# Editing a nanobody against carbamate kinase

The target, carbamate kinase (possibly a single domain of it): MLTSSLFWTDVKKISLHYGTKNQVDLDRVTLSQLSRYMHDGPFAPGSMRPKVEAAIAFIRSGGLRVIVTRPDLGFAAIEGETGTEIVPDPGSPG

The starting nanobody: QVQLQESGGGLVQAGGSLRLSCAASGSTSSIIVIGWYRQAPGKQRELLASIASDGGTYYADSVKDRFTISRDNAKNTVYLQINSLKPEDTAVYYCNSLTYRGGIVRPGYWGQGTQVTVSS

Predicted complex (target, then binder):
């Protein structure tokens, strides 16, 4: 079973309210947080929703984390310097 | 499989320059990013720069004014030009890859690296 996955996008991080003065870049989110954000509306950019759905499925199938970022930032994201890390909810057994 | 070989290190006086090479072989079409790291004795390995197959680059703030990453696709080689070297840059320099196959991104293995020693 693969424990981590990296998904590529055009932007460095998943963001709420993308492109506005109220934009919130997401550094680390749990499945429950991410599911709530998905329920409340589409992410920007518009292509992000399928990636969020795939990340949720990966973690529900036993994955330990998903990192979402641009390809050139892949190593920086693995090092925790950028990107969005999606993880299981606390206390969830693997 | 992807194999990476670092070369180009050596002894250089402070203020000097070196060009490090990361030569890739094997399943090189699966490589999406090559990154350069360094590790000094007793310190954690530190990401310096990376270059994606689409040409996008990343630089750590500590080195972005002195280091330049580039690639030669015909030679399957990524270069790190390291300029204005200081004794603090003394370290073993490593490259690594991210590969993509079957929907999965995988980091490569660490090699032996190439030693850079900067004398004052």
């Amino acid at each position: 079973m693969l424990t981590s996955s990296l998904f590529w996008t055009d932007v460095k991080k998943i963001s709420l309210h993308y492109g506005t003065k109220n934009q919130v870049d997401l550094d680390r989110v749990t499945l429950s947080q991410l599911s709530r954000y998905m329920h409340d509306g589409p992410f920007a950019p518009g292509s992000m929703r399928p990636k969020v759905e795939a990340a949720i499925a990966f973690i529900r199938s036993g994955g330990l984390r998903v990192i979402v970022t641009r390809p050139d930032l892949g190593f920086a994201a693995i090092e925790g310097e950028t990107g969005t890390e999606i993880v299981p909810d606390p206390g969830s057994p693997g | 499989q992807v194999q990476l070989q670092e070369s180009g290190g050596g002894l250089v006086q402070a203020g000097g320059s070196l060009r490090l090479s990361c030569a890739a072989s094997g399943s090189t079409s699966s490589i999406i990013v090559i990154g350069w790291y360094r590790q000094a004795p007793g310190k954690q390995r530190e990401l310096l720069a990376s270059i994606a197959s689409d040409g996008g680059t990343y630089y750590a703030d500590s080195v972005k004014d002195r280091f330049t990453i580039s690639r030669d696709n015909a030679k399957n080689t990524v270069y790190l030009q390291i300029n204005s070297l200081k004794p603090e840059d003394t370290a073993v320099y490593y490259c690594n890859s991210l590969t993509y196959r079957g929907g999965i991104v995988r980091p490569g293995y660490w090699g032996q690296g190439t030693q850079v020693t900067v004398s004052s």

All structures and binding outcomes here were predicted by computer, and none came from an experiment.

## G35V and L98F

What the nanobody edits G35V and L98F produced was much weaker predicted binding than the starting design, and both were dropped. G35 in CDR1 (numbering runs sequentially along each chain) had grazed the target's F75, while L98 in CDR3 had rested against target residues G74, F75 and I78. The variant could not be placed reliably. Either larger side chain may have crowded the space around the target's F75.

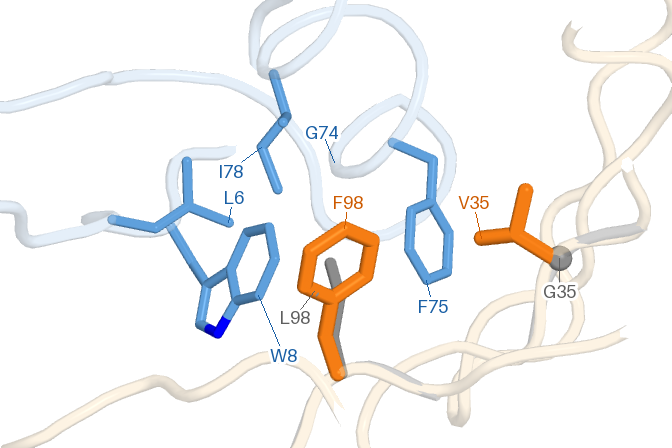
L98F and G35V laid onto the earlier design's pose, with old side chains gray, new ones orange, and target residues L6, W8, G74, F75 and I78 blue. Each close-up shows one of several predicted models, with close polar atoms joined by dashes; the text counts only contacts that most of the models share.

## S50N and A52P

With S50N and A52P in CDR2, predicted binding deteriorated sharply relative to the best design so far. S50 had hydrogen-bonded to the backbone of the target's D72, and A52 had nestled against target P71 and D72. No dependable pose emerged. Asparagine may have been too long for that bond, or proline may have distorted the loop.

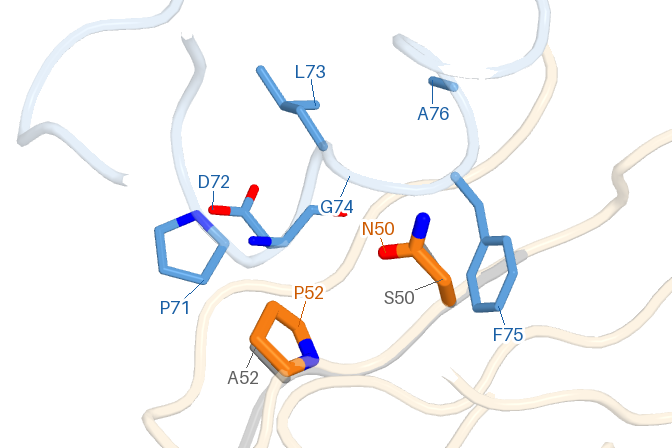
S50N and A52P laid onto the earlier design's pose, near target residues P71 to A76.

## G35S and Y58F

The variant carrying G35S and Y58F was predicted to bind far less strongly, and its placement was uncertain. Y58 in CDR2 had lain against the target's L73 and A76 and hydrogen-bonded to its E81. Phenylalanine kept the ring but lacked the hydroxyl, a plausible cost, though serine at position 35 could also have been responsible.

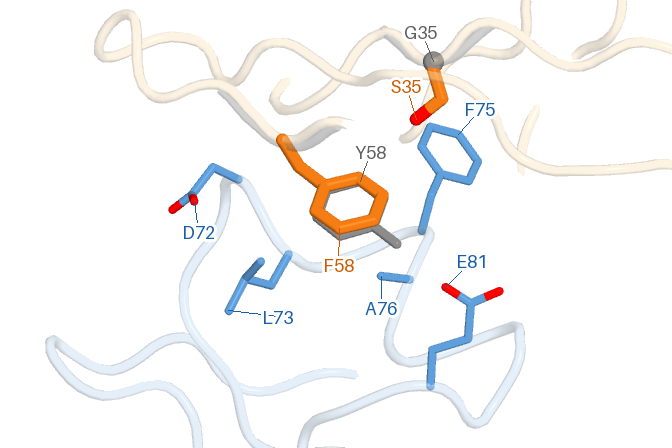
Y58F and G35S laid onto the earlier design's pose, near target D72, L73, F75, A76 and E81.

## R101S and R106E

Introducing R101S and R106E in CDR3 brought a decline in predicted binding. R101 had made no consistent target contact, and R106 had only brushed the target's L2, yet the variant had no trustworthy pose. Such sparse contacts did not explain the loss.

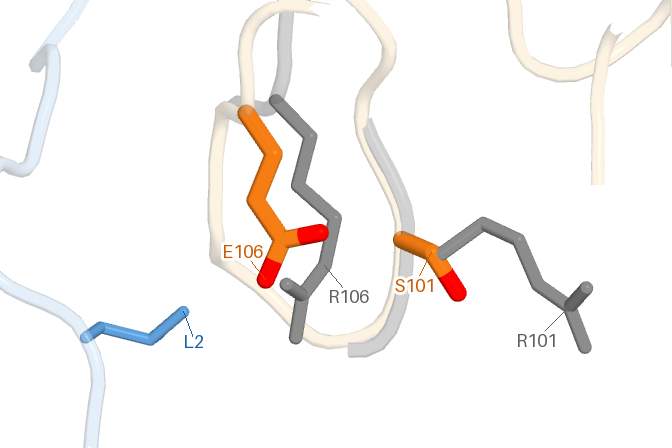
R106E and R101S, with target L2.

## Y58R

The model suggested that Y58R severely hindered recognition of the target, and it gave no reliable pose. Arginine could in principle pair with the target's E81, but it was probably a poor substitute for a flat ring against target L73 and A76. Made alone, this edit showed that position 58 mattered.

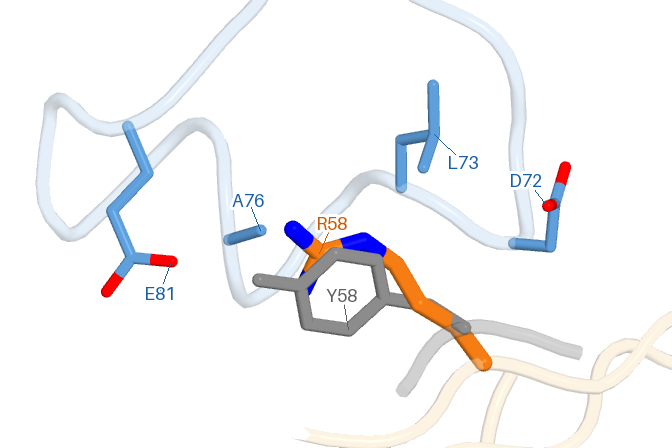
Y58R, with target D72, L73, A76 and E81.

## T57D and I104V

What T57D and I104V produced was essentially unaltered predicted binding. In CDR2, aspartate skimmed the target's D72 just as threonine had. In CDR3, the shorter valine lost the contact I104 had made with target L2, which suggested that this contact contributed little. Neither edit was kept.

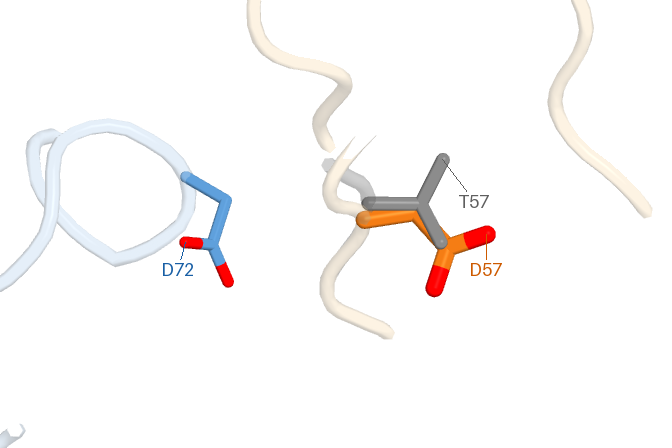
T57D, with target D72.

## G56H and L98F

With G56H and L98F, predicted binding fell far below the best design so far, and the pose was unresolved. G56 in CDR2 had sat at the fringe of the target's D72. This second loss involving L98F hinted that a ring fitted poorly against target G74, F75 and I78, but both designs had also replaced a glycine.

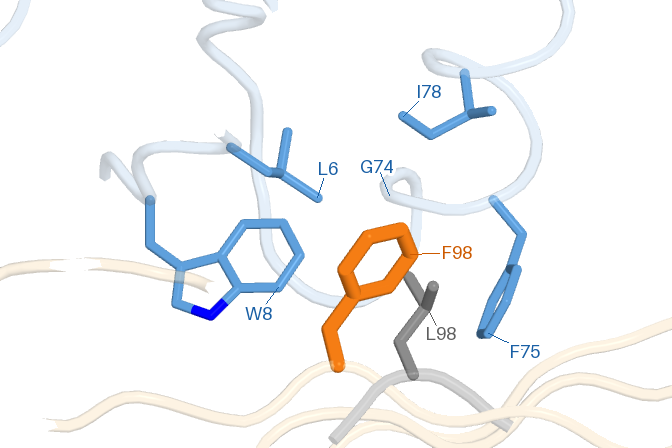
L98F, with target L6, W8, G74, F75 and I78.

## R106E

Assessed alone, the R106E variant was predicted to bind less strongly, again without a settled pose. This edit was therefore enough to account for the earlier decline alongside R101S. Since R106 had scarcely reached the target's L2, the charge reversal may have acted through loop shape or longer-range electrostatics.

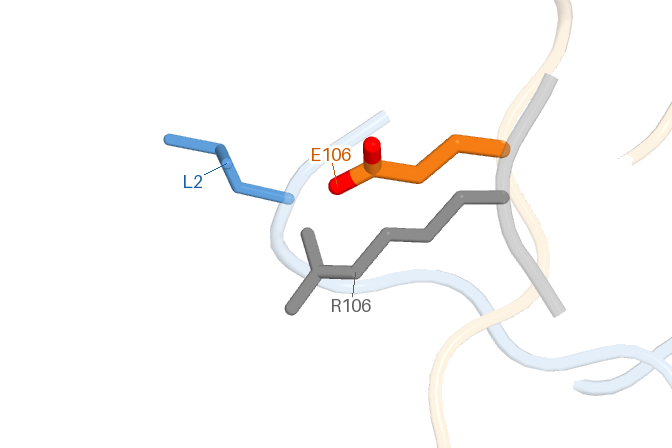
R106E, with target L2.

## G35F and R106L

Introducing G35F and R106L brought a steep decline in predicted binding and no credible placement. A bulky ring may have obstructed the target's F75, which glycine had only grazed. Leucine also removed the charge of R106, so the cause remained ambiguous.

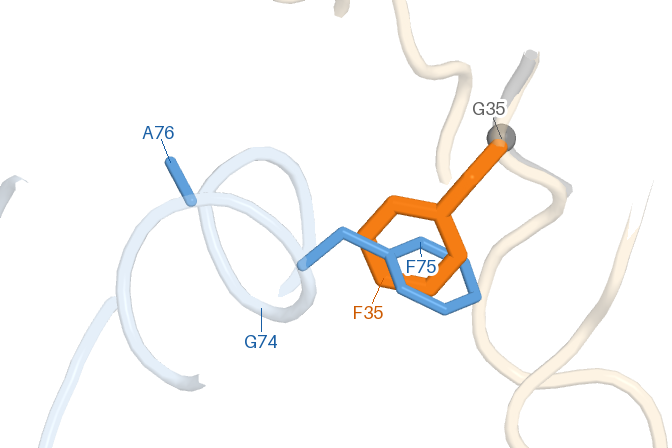
G35F laid onto the earlier design's pose, near target G74, F75 and A76.

## V105P

The model suggested that V105P in CDR3 greatly enhanced recognition, and this became the best design so far. Proline lay against the target's L6 and W8, as valine had, while the nanobody's Y100 gained a hydrogen bond to that tryptophan. Proline restricts the backbone, so it may have held this version of the loop in a shape that presented Y100 well.

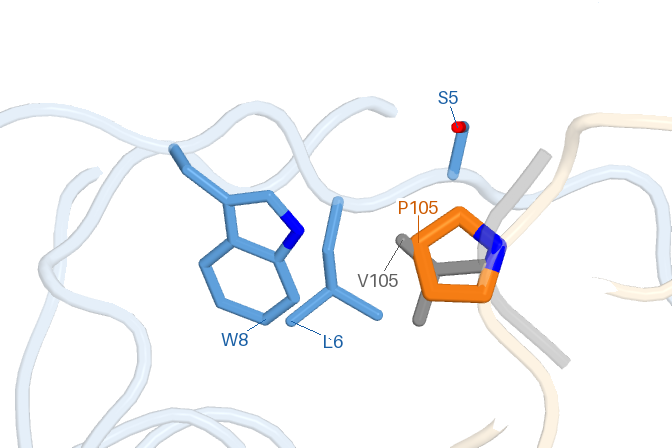
V105P, with target S5, L6 and W8.

## D54Y and P105V

What D54Y and P105V produced was much weaker predicted binding, so the proline design stayed. Unlike D54, the new CDR2 tyrosine leaned on the target's P71 and D72 and hydrogen-bonded to the latter's backbone and side chain. V105 still met target L6 and W8, but the bond from Y100 disappeared. The added contacts apparently could not make up for undoing the previous edit.

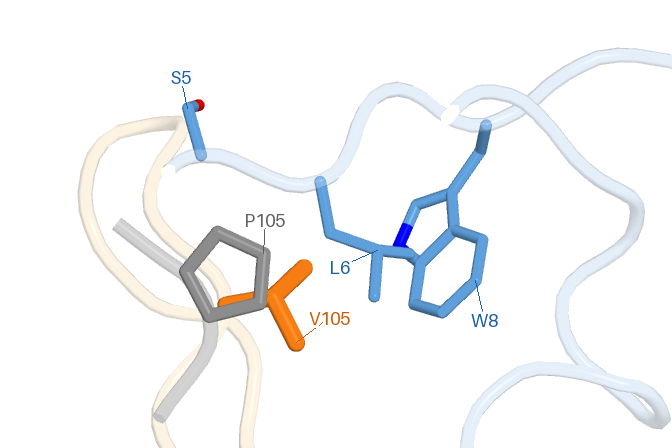
P105V, with target S5, L6 and W8.

## I32D and D54Y

With I32D and D54Y, predicted binding stayed about level with the best design so far, and neither edit was kept. I32 in CDR1 had rested against the target's W8; aspartate retained that contact and added a hydrogen bond. This time Y54 made no lasting contact.

The pose shifted, bringing the nanobody's V33 against target W8 and P71, and its L98 against target L6. Meanwhile Y100 lost its bond and P105 left target L6 and W8. Gains and losses seemed to cancel.

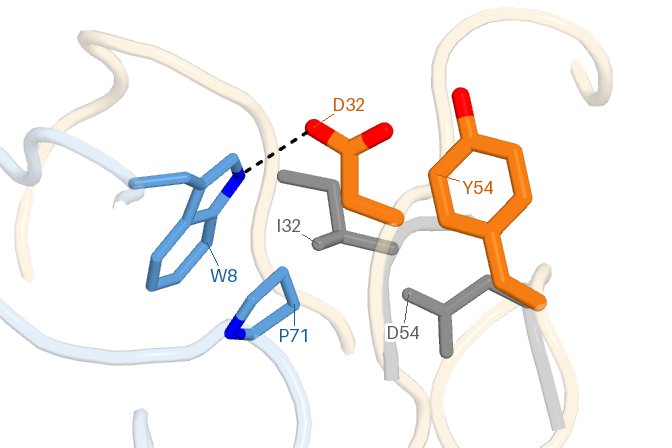
I32D and D54Y, with target W8 and P71.

## I32L

The I32L variant was predicted to bind far less strongly than the best design so far. Leucine still touched the target's W8, but the bond from Y100 to that residue vanished. Different branching may have disturbed the local fit, and unlike aspartate, leucine offered no replacement hydrogen bond.

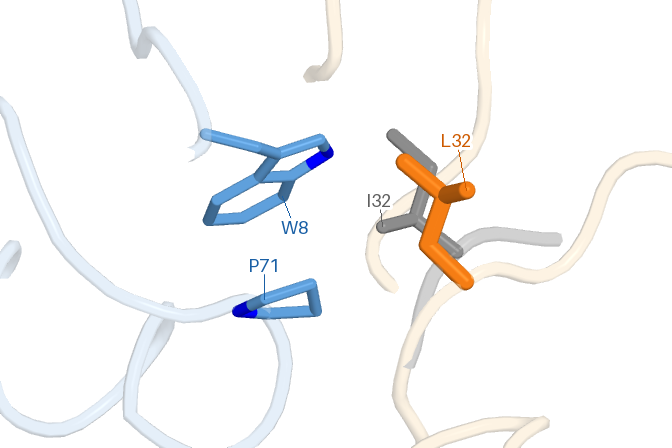
I32L, with target W8 and P71.

## I32D and Y100R

Introducing I32D and Y100R brought an improvement in predicted binding, and both joined P105 in the best design so far. R100 in CDR3 made no stable target contact, while D32 touched and hydrogen-bonded to the target's W8, plausibly taking over the tyrosine's role. Once more V33 reached target W8 and P71, and L98 reached target L6, now with the P105 contacts intact. Neither edit had been tried alone, so the credit stayed with the pair.

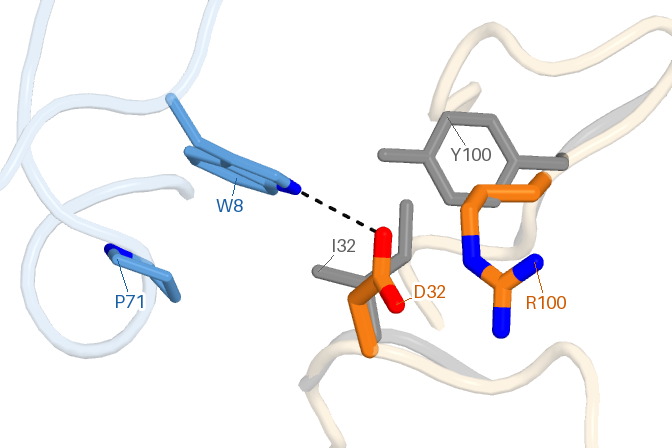
I32D and Y100R, with target W8 and P71.

## S50V and P105Y

The model suggested that S50V and P105Y strongly hindered recognition, leaving no convincing pose, and both were dropped. Valine lacked the hydroxyl that S50 had offered the backbone of target D72. Tyrosine may also have been too bulky for the place proline had occupied against target L6 and W8.

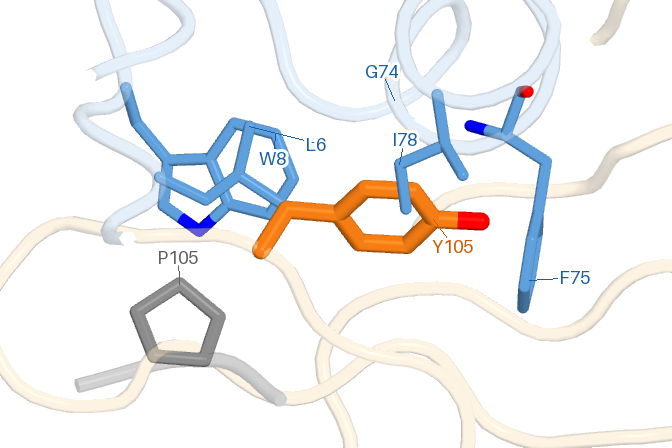
P105Y laid onto the earlier design's pose, near target L6, W8, G74, F75 and I78.

## R101S and P105V

What R101S and P105V produced was tighter predicted binding, making this the best design so far. S101, like the arginine before it, stayed clear of steady contact. V105 still lay against the target's L6 and W8, and its backbone now hydrogen-bonded to target S5 and to the backbone of target L6. The nanobody's I104 moved from target L2 to S5 and F58, and its P107 replaced L98 against target I78.

Valine has a backbone NH that proline lacks, which may have helped the loop pair with the target strand. The starting V105 had not made these bonds, however, so the benefit probably depended on the edits at positions 32, 100 or 101.

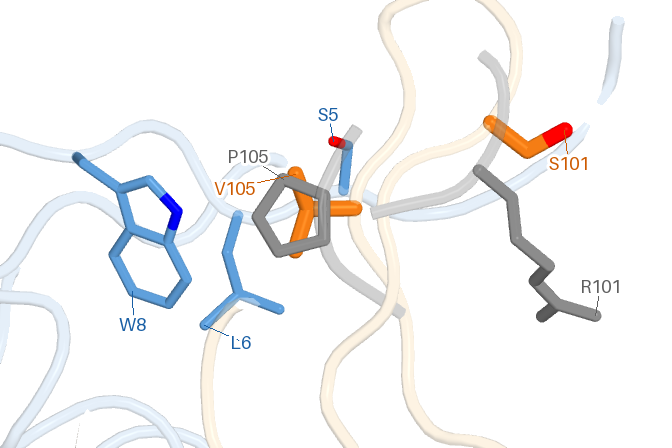
P105V and R101S, with target S5, L6 and W8.

## G35F and Y58W

With G35F and Y58W, predicted binding deteriorated sharply, no pose could be trusted, and both edits were discarded. Phenylalanine again risked crowding the target's F75. Tryptophan enlarged the ring facing target L73 and A76 and removed the hydroxyl available to target E81.

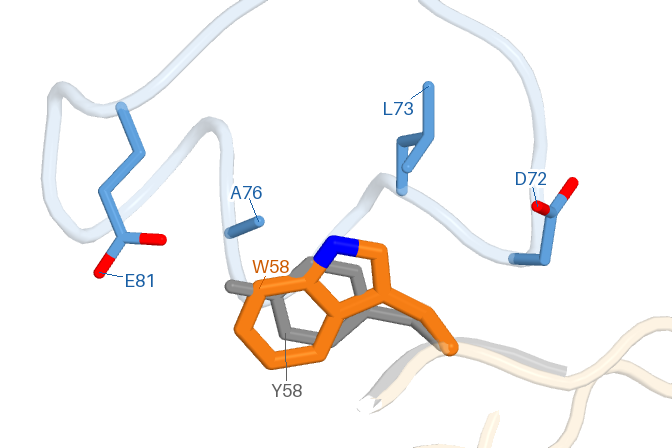
Y58W laid onto the earlier design's pose, near target D72, L73, A76 and E81.

## The final design

The best design overall carried I32D, Y100R and R101S, with position 105 back to valine. It was predicted to bind far better than the starting nanobody, with a confidently modelled interface.

Its sequence: QVQLQESGGGLVQAGGSLRLSCAASGSTSSIDVIGWYRQAPGKQRELLASIASDGGTYYADSVKDRFTISRDNAKNTVYLQINSLKPEDTAVYYCNSLTRSGGIVRPGYWGQGTQVTVSS

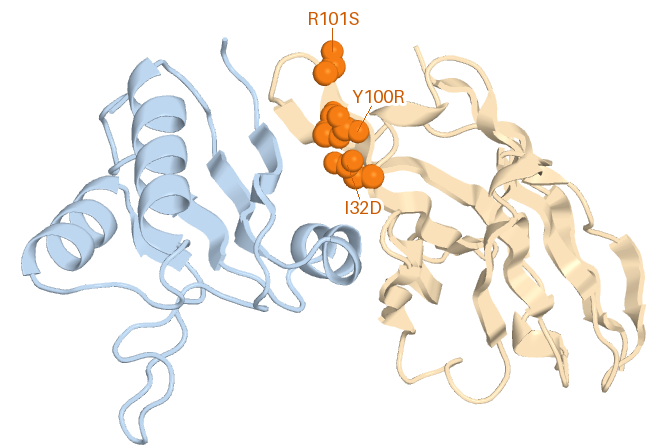
The final complex, with the target pale blue, the nanobody pale orange, and side chains that differ from the start as orange spheres.

## What this target wants from a binder

Along the target's helical surface, the predictions favored keeping the original residues. The nanobody's V33, Y37, L47, N96 and L98 surrounded target F75, with Y37 hydrogen-bonding to target E79. Small side chains, S50 and A52, fitted beside target D72. Y58 supplied a ring for target L73 and A76 and a hydroxyl for target E81.

Along the target's strand, they favored aspartate at nanobody position 32, hydrogen-bonding to target W8, in combination with R100 and S101. Position 105 suited a compact nonpolar residue against target L6 and W8: proline in the starting loop, but valine with backbone hydrogen bonds in the edited one.

The predictions argued most directly against Y58R, I32L and R106E. Every design that replaced G35, S50 or L98 also fared much worse, though always with another edit present. They favored leaving room around the target's F75, preserving the polar contacts near its D72 and E81, and judging each CDR3 edit in the context of its neighbors.